# Designing a minibinder against a HicA-family toxin

The target was a HicA-family addiction module toxin from the Parcubacteria group.

Target sequence: MSRSARITIADCSYQILIRIAKQCGFTLFEGRKHCKVKTRDGRFVTTIPRHNRVKRETARSIIDAMNASGASIRYS

Starting binder sequence: MNQQNEAEDDFLDFVLRQIQQARSRSGGRAARRFSRRQLAAIRSRMRGMSQEDREDVRDIIYDIQNQED

Backbone model:
């Protein structure tokens, strides 16, 4: 049931967060400036900004939202 | 070059904090609807954004407020 992934907070980028969201089985809806992340049954999880660098606090909030929605993402 | 992106990151961080606060009320399971106070705070910050960015935020709010149980 848990969808596991690992991430290094210092290296968070849009591409890394998108890859992790896909690994965890979430559905993604890419927009112009953000990607929406939803569960398979359509519940909103979070957004991911289209930035090469995502601030640590923002990346942590995104990961926490995914974990609250059924993922098991570990920080290093 | 990075001005607009940094302002958008700060706003997204604010929205994500509101989602986490709503999640705490529901025991950590899933995002729940924003309270009226949270909606007011989000809308107040939207006033400084472009029309395109406001439309994106309205879509996020709509998705959260109209989630099925």
């Amino acid at each position: 049931m848990s969808r596991s992934a690992r991430i290094t907070i210092a290296d968070c980028s849009y591409q890394i967060l998108i890859r992790i969201a896909k690994q965890c089985g979430f559905t993604l809806f890419e927009g112009r400036k953000h990607c929406k992340v939803k569960t398979r049954d359509g519940r909103f999880v979070t957004t991911i900004p289209r930035h090469n660098r995502v601030k640590r606090e923002t990346a942590r909030s995104i990961i926490d939202a995914m974990n609250a929605s059924g993922a098991s993402i570990r920080y290093s | 070059m990075n001005q607009q992106n940094e302002a958008e990151d700060d706003f997204l961080d604010f929205v994500l904090r509101q989602i986490q606060q709503a999640r705490s009320r529901s025991g950590g399971r899933a995002a729940r609807r924003f309270s009226r106070r949270q909606l007011a705070a989000i809308r107040s910050r939207m006033r400084g954004m472009s029309q395109e960015d406001r439309e994106d935020v309205r879509d996020i709010i709509y998705d959260i407020q109209n989630q099925e149980d």

All structures and binding outcomes here were predicted by computation, and none was measured in an assay.

## Helices 1 and 3 and the flanking loops

Let's talk about D9T/D63W, which hurt predicted binding relative to the starting design. Binder Asp9, on helix 1, had hydrogen-bonded to target His51, and Asp63, on helix 3, had formed salt bridges with target Lys36 and Lys38. The mutant could not be placed reliably on the target. Tryptophan cannot balance the charge of two lysines, but either edit could have been responsible.

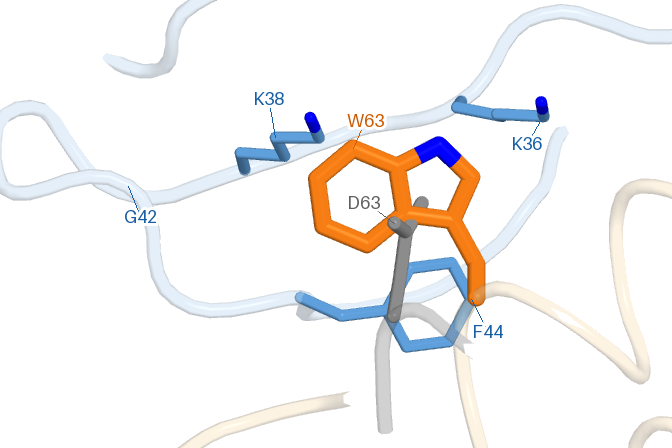
D63W, with the old side chain in gray, the new one in orange, and target Lys36, Lys38 and Phe44 in blue. Throughout, dashed lines are the polar contacts of just the one model drawn; a bond that most other predictions lack is treated as absent in the text.

Note on L16F/E68N: predicted binding went down. Binder Leu16 had nestled against target Thr46, Ser61 and Ile62, while loop residue Glu68 had only grazed target Arg43. No dependable binding geometry emerged. Crowding by the larger ring at position 16 was a possible cause.

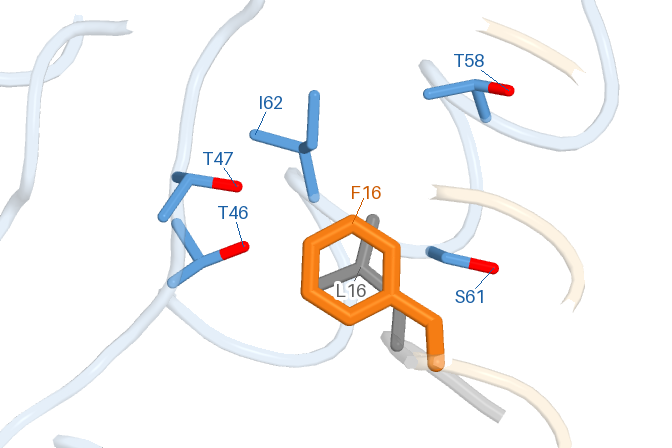
L16F beside target Thr46, Thr47, Thr58, Ser61 and Ile62.

Introducing R17I/Q20S into helix 1 left the binder's predicted affinity about unchanged. Ile17 gave up arginine's faint contact with target Glu57, and Ser20 brushed target Ser61, as glutamine had. Binder Asp13 gained a salt bridge to target Lys55, but the mutant showed no net benefit and was not kept.

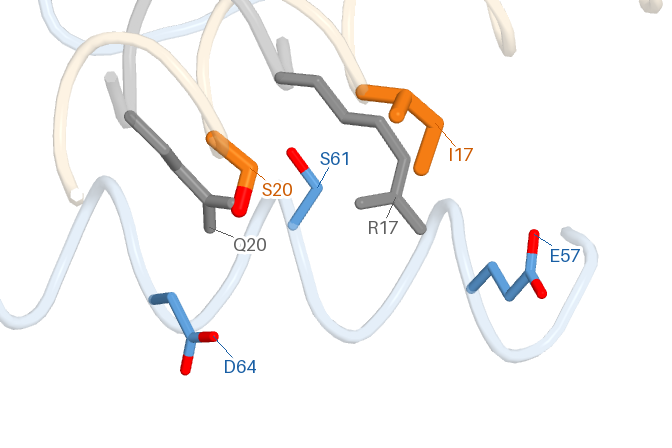
R17I/Q20S near target Glu57, Ser61 and Asp64.

Once G28L/Q67M was introduced, the design became a weaker binder in the prediction. Both edits lay in loops, where binder Gly28 had skimmed target Ala68 and binder Gln67 had rested against target Arg43. The mutant's placement was too uncertain for contacts to explain the loss.

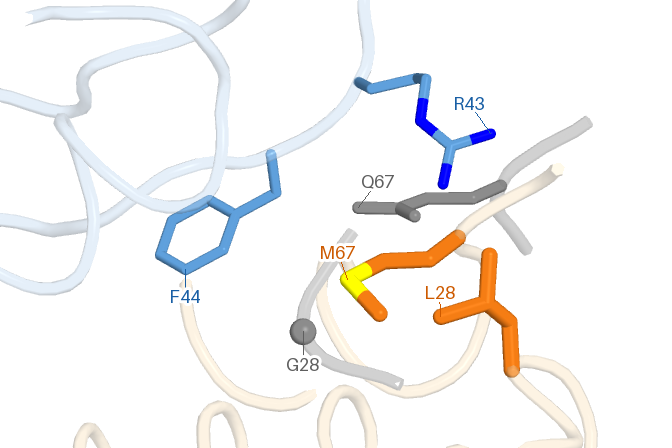
G28L/Q67M with target Arg43 and Phe44.

Consider A31V/E68R. Relative to the starting design, still the best so far, predicted affinity was neither clearly raised nor lowered. In the binder's loops, Val31 lay more fully against target Phe44 than alanine had, while Arg68 found no lasting partner. The added nonpolar contact brought no evident gain, and the edits were dropped.

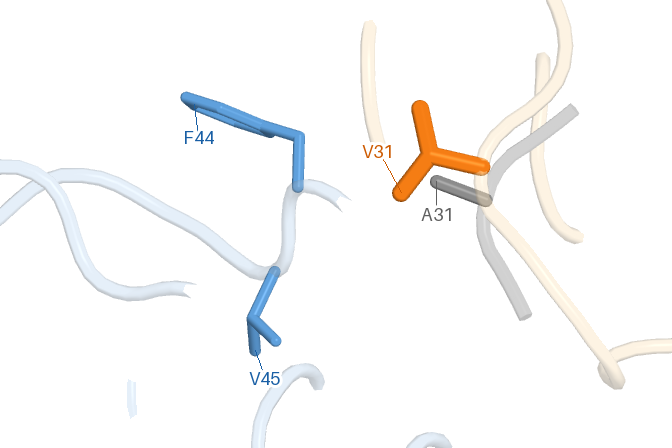
A31V next to target Phe44 and Val45.

## The helix faces opposite target His34, Pro49 and Thr58

Q20A/D56L in the binder strengthened predicted binding. On helix 3, Asp56 had hardly reached target His34, whereas Leu56 settled against it. On helix 1, Ala20 shed glutamine's marginal contacts with target Ser61 and Asp64, and binder Leu12 gained contacts with target Thr47 and Thr58. Leucine can cover a histidine ring without the cost of burying a charge, which may explain the gain, although neither edit was tested alone. Both were carried forward in the new best design so far.

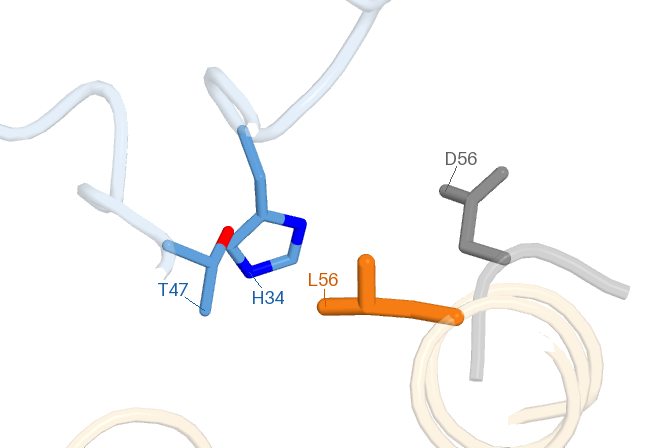
D56L beside target His34 and Thr47.

Let's talk about L12V/E52R, which badly hurt predicted binding. Binder Leu12 had sat among target Thr47, Pro49 and Thr58, and binder Glu52 had lain against target Lys33. The mutant gave no trustworthy complex. The shorter valine may have left a gap under helix 1, and arginine on helix 3 may have been repelled by target Arg32 and Lys33.

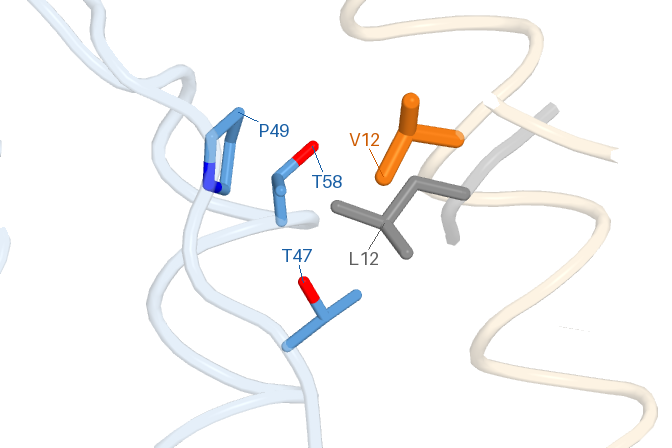
L12V among target Thr47, Pro49 and Thr58.

Note on D9Q/E52Q: predicted binding stayed about level. Binder Gln9 traded aspartate's hydrogen bonds with target His51 and Thr58 for bonds to the backbone of target Arg53 and Lys55. Gln52 preserved the contact with target Lys33, suggesting that a negative charge there was dispensable. Binder Leu12, Asp13 and Leu16 each lost some packing, perhaps offsetting any gain, and the mutant was set aside.

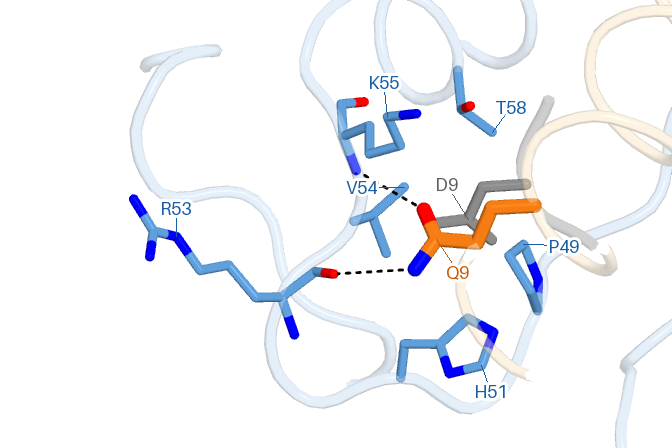
D9Q near target His51, Arg53, Lys55 and Thr58.

Introducing D13A/R23A into helix 1 decreased predicted affinity. Binder Asp13 had touched target Glu57 and Thr58 and hydrogen-bonded to target Ser61, but Ala13 kept only the Thr58 contact. Binder Arg23 had hydrogen-bonded to the backbone of target Phe44 and Val45, while Ala23 held no stable contact. A methyl side chain cannot make such bonds, so either edit may have contributed.

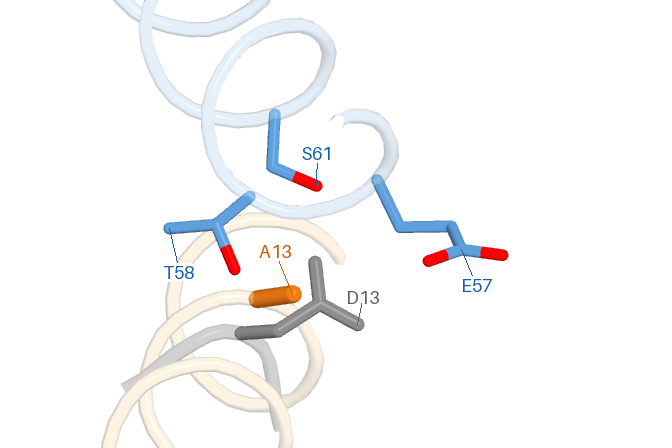
D13A facing target Glu57, Thr58 and Ser61.

Once L56S/D63E was introduced into helix 3, the design was predicted to bind more weakly. Ser56 only brushed target Lys33 and His34, losing leucine's close fit against the ring. Glu63 retained aspartate's contacts with target Lys36 and Phe44 and also formed a salt bridge with target Lys38. Since charge pairing survived, lost packing at position 56 seemed the likelier cause.

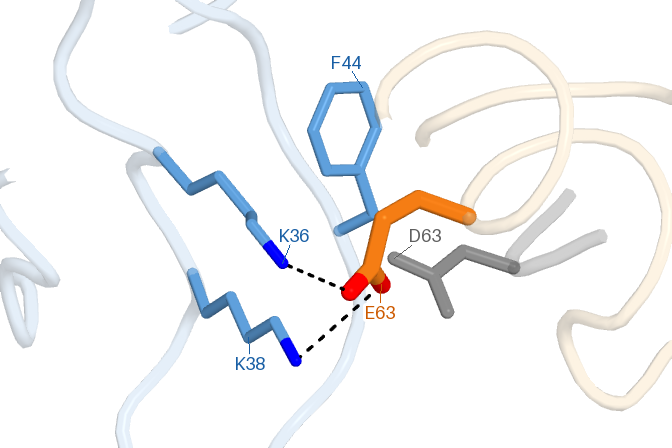
D63E with target Lys36, Lys38 and Phe44.

## The middle of helix 1 and the following loop

Consider D13L/R17P. Relative to the best design so far, predicted affinity was lowered, and the binder had no well-defined position on the target. Leucine could not reproduce the side-chain hydrogen bond from binder Asp13 to target Ser61. Binder Arg17 had only grazed that serine, but proline lacks a backbone amide hydrogen and may have disrupted the helix.

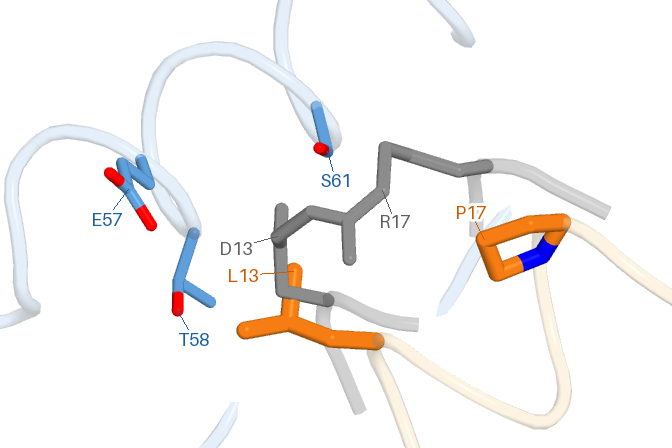
D13L/R17P near target Glu57, Thr58 and Ser61.

N5Q/L16F in the binder weakened predicted binding. Gln5 lost asparagine's hydrogen bond and packing with target His51. Phe16 kept leucine's contacts with target Ser61 and Ile62 and exchanged target Thr46 for Thr47 and Thr58, while binder Leu12 lost touch with Thr47. Both mutants containing Phe16 had now fared worse, hinting that the ring fitted poorly, though each carried another edit.

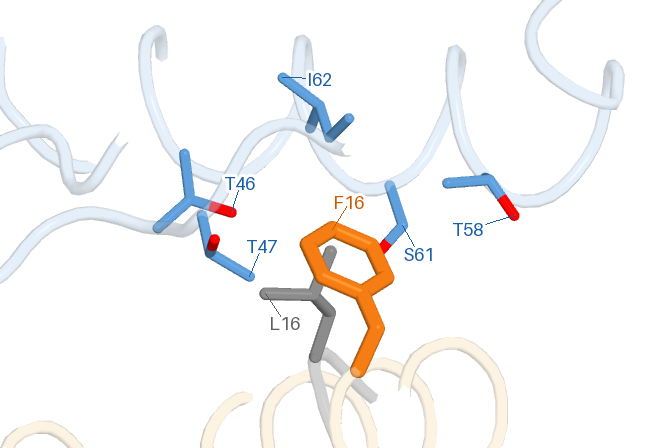
L16F amid target Thr46, Thr47, Thr58, Ser61 and Ile62.

Let's talk about L16I/G28P, which helped predicted binding. Where binder Leu16 had met target Thr46, Ser61 and Ile62, Ile16 reached target Thr47, Pro49, Thr58, Ser61 and Ile62. Binder Ile19 picked up target Thr46, and binder Asp13 gained a salt bridge to target Lys55 and a hydrogen bond to target Thr58. Isoleucine matches leucine in size but branches nearer the backbone, which may have suited the space between the target's strand and helix. Pro28, like the glycine it replaced, made no persistent contact, but it could have stiffened the loop. Both edits were carried forward.

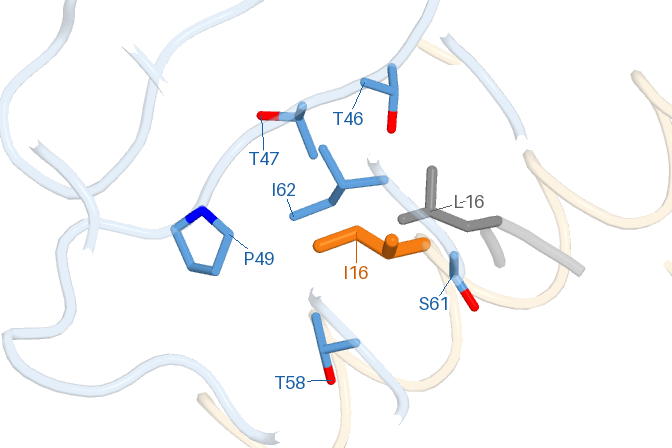
L16I surrounded by target Thr46, Thr47, Pro49, Thr58, Ser61 and Ile62.

Note on R23K/R29I: predicted binding went up. Binder Lys23 preserved arginine's hydrogen bond to the backbone of target Phe44 and added packing against target Val45 and Ala65. Lysine's slender hydrocarbon stem may have fitted these nonpolar neighbors better. Loop position 29 had no stable target contact before or after, so any contribution from it was probably indirect. This mutant became the best design so far.

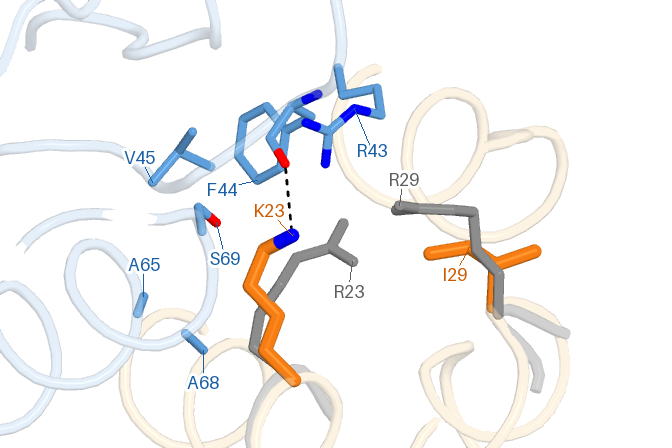
R23K/R29I with target Phe44, Val45, Ala65 and Ala68.

Introducing D9Q/K23A into the binder decreased its predicted affinity. Gln9 lay against target His51, which Asp9 had only skimmed in this design. Ala23 lost lysine's hydrogen bond and packing, leaving glancing contacts with target Ala65 and Ala68. D9Q had been tolerated in an earlier mutant, so shortening position 23 was the more probable cause.

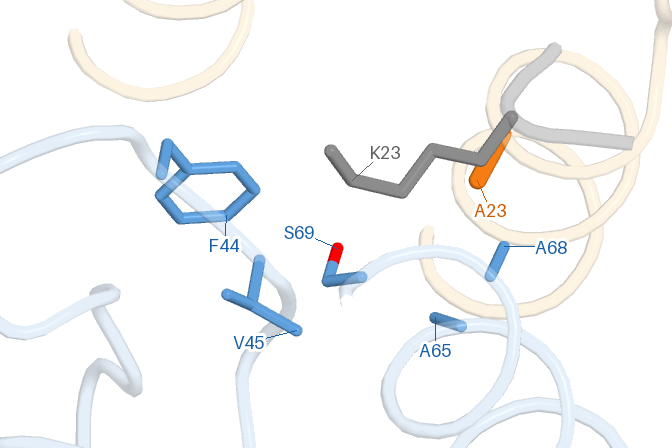
K23A near target Phe44, Val45, Ala65 and Ala68.

Once D13A/S24R was introduced, the design became a much weaker binder in the prediction. Ala13 still touched target Thr58 but lost aspartate's hydrogen bond to it and the salt bridge to target Lys55. Neither serine nor arginine at position 24 engaged the target consistently. The binder shifted, and its Ile16 and Ile19 lost part of their packing. Asp13 may therefore have helped hold helix 1 in register, although an effect of Arg24 could not be excluded.

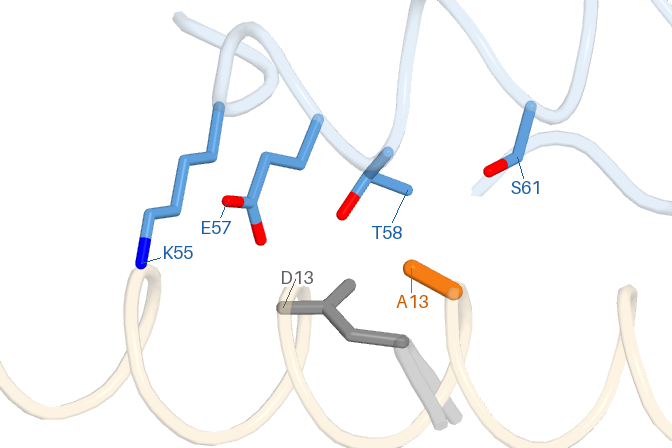
D13A opposite target Lys55, Glu57, Thr58 and Ser61.

## The rim of the interface

Consider N5E/R32P in the binder. Relative to the best design so far, predicted affinity was sharply lowered. Position 5 had no regular partner before or after, and Pro32 just reached target Phe44 from a loop site where arginine had made no lasting contact. Binder Glu8 lost its salt bridge to target Lys33, while binder Asp59 gained one to target Lys36. These modest changes did not explain so large a drop.

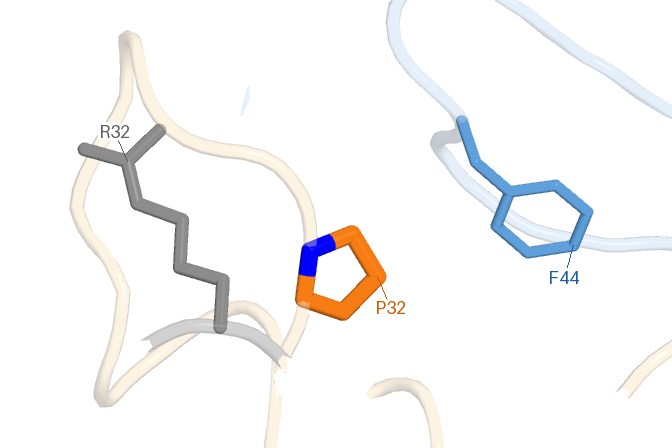
R32P near target Phe44, with the old binder laid onto the new pose.

## The interface as a whole

The best design overall combined Q20A/D56L, L16I/G28P and R23K/R29I. It was predicted to bind far better than the starting design, and its interface was modeled with confidence.

Final binder sequence: MNQQNEAEDDFLDFVIRQIAQAKSRSGPIAARRFSRRQLAAIRSRMRGMSQEDRELVRDIIYDIQNQED

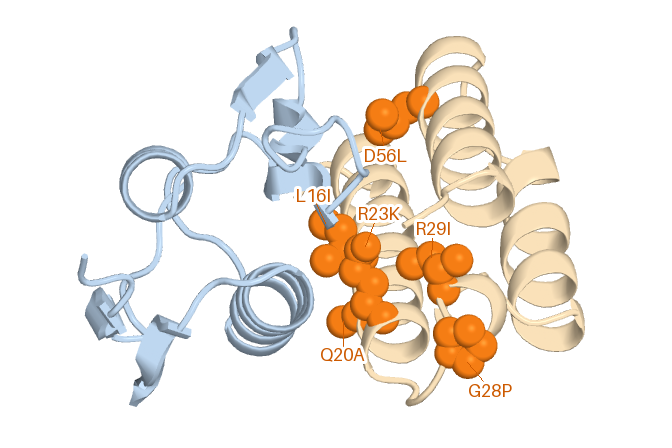
The final complex, with the target in pale blue, the binder in pale orange, and side chains that differ from the start as orange spheres.

The predictions favored aliphatic side chains on two binder helices. On helix 1, Leu12 met target Pro49, Ile16 lay between the target's strand and helix, Ile19 met target Phe44 and Thr46, and a small Ala20 sufficed against target Ser61. On helix 3, Leu56 covered target His34, while Ile60 and Ile64 gathered around target Phe44.

Around this core, the favored design set acidic side chains opposite basic ones. Binder Glu8 and Asp53 paired with target Lys33, Asp10 and Asp13 with target Lys55, Glu52 with target Arg32, and Asp63 with target Lys36. At binder position 23, the predictions preferred a long hydrogen-bond donor, with lysine in the best design.

Because edits came in pairs, the warnings for single positions remained inferences. The predictions argued against shortening binder Leu12 or Leu56, placing phenylalanine at 16, making Asp13 nonpolar, or trimming position 23 to alanine. They also cast doubt on proline within helix 1, and on arginine at 52 or tryptophan at 63, where the binder faced the target's positive charges.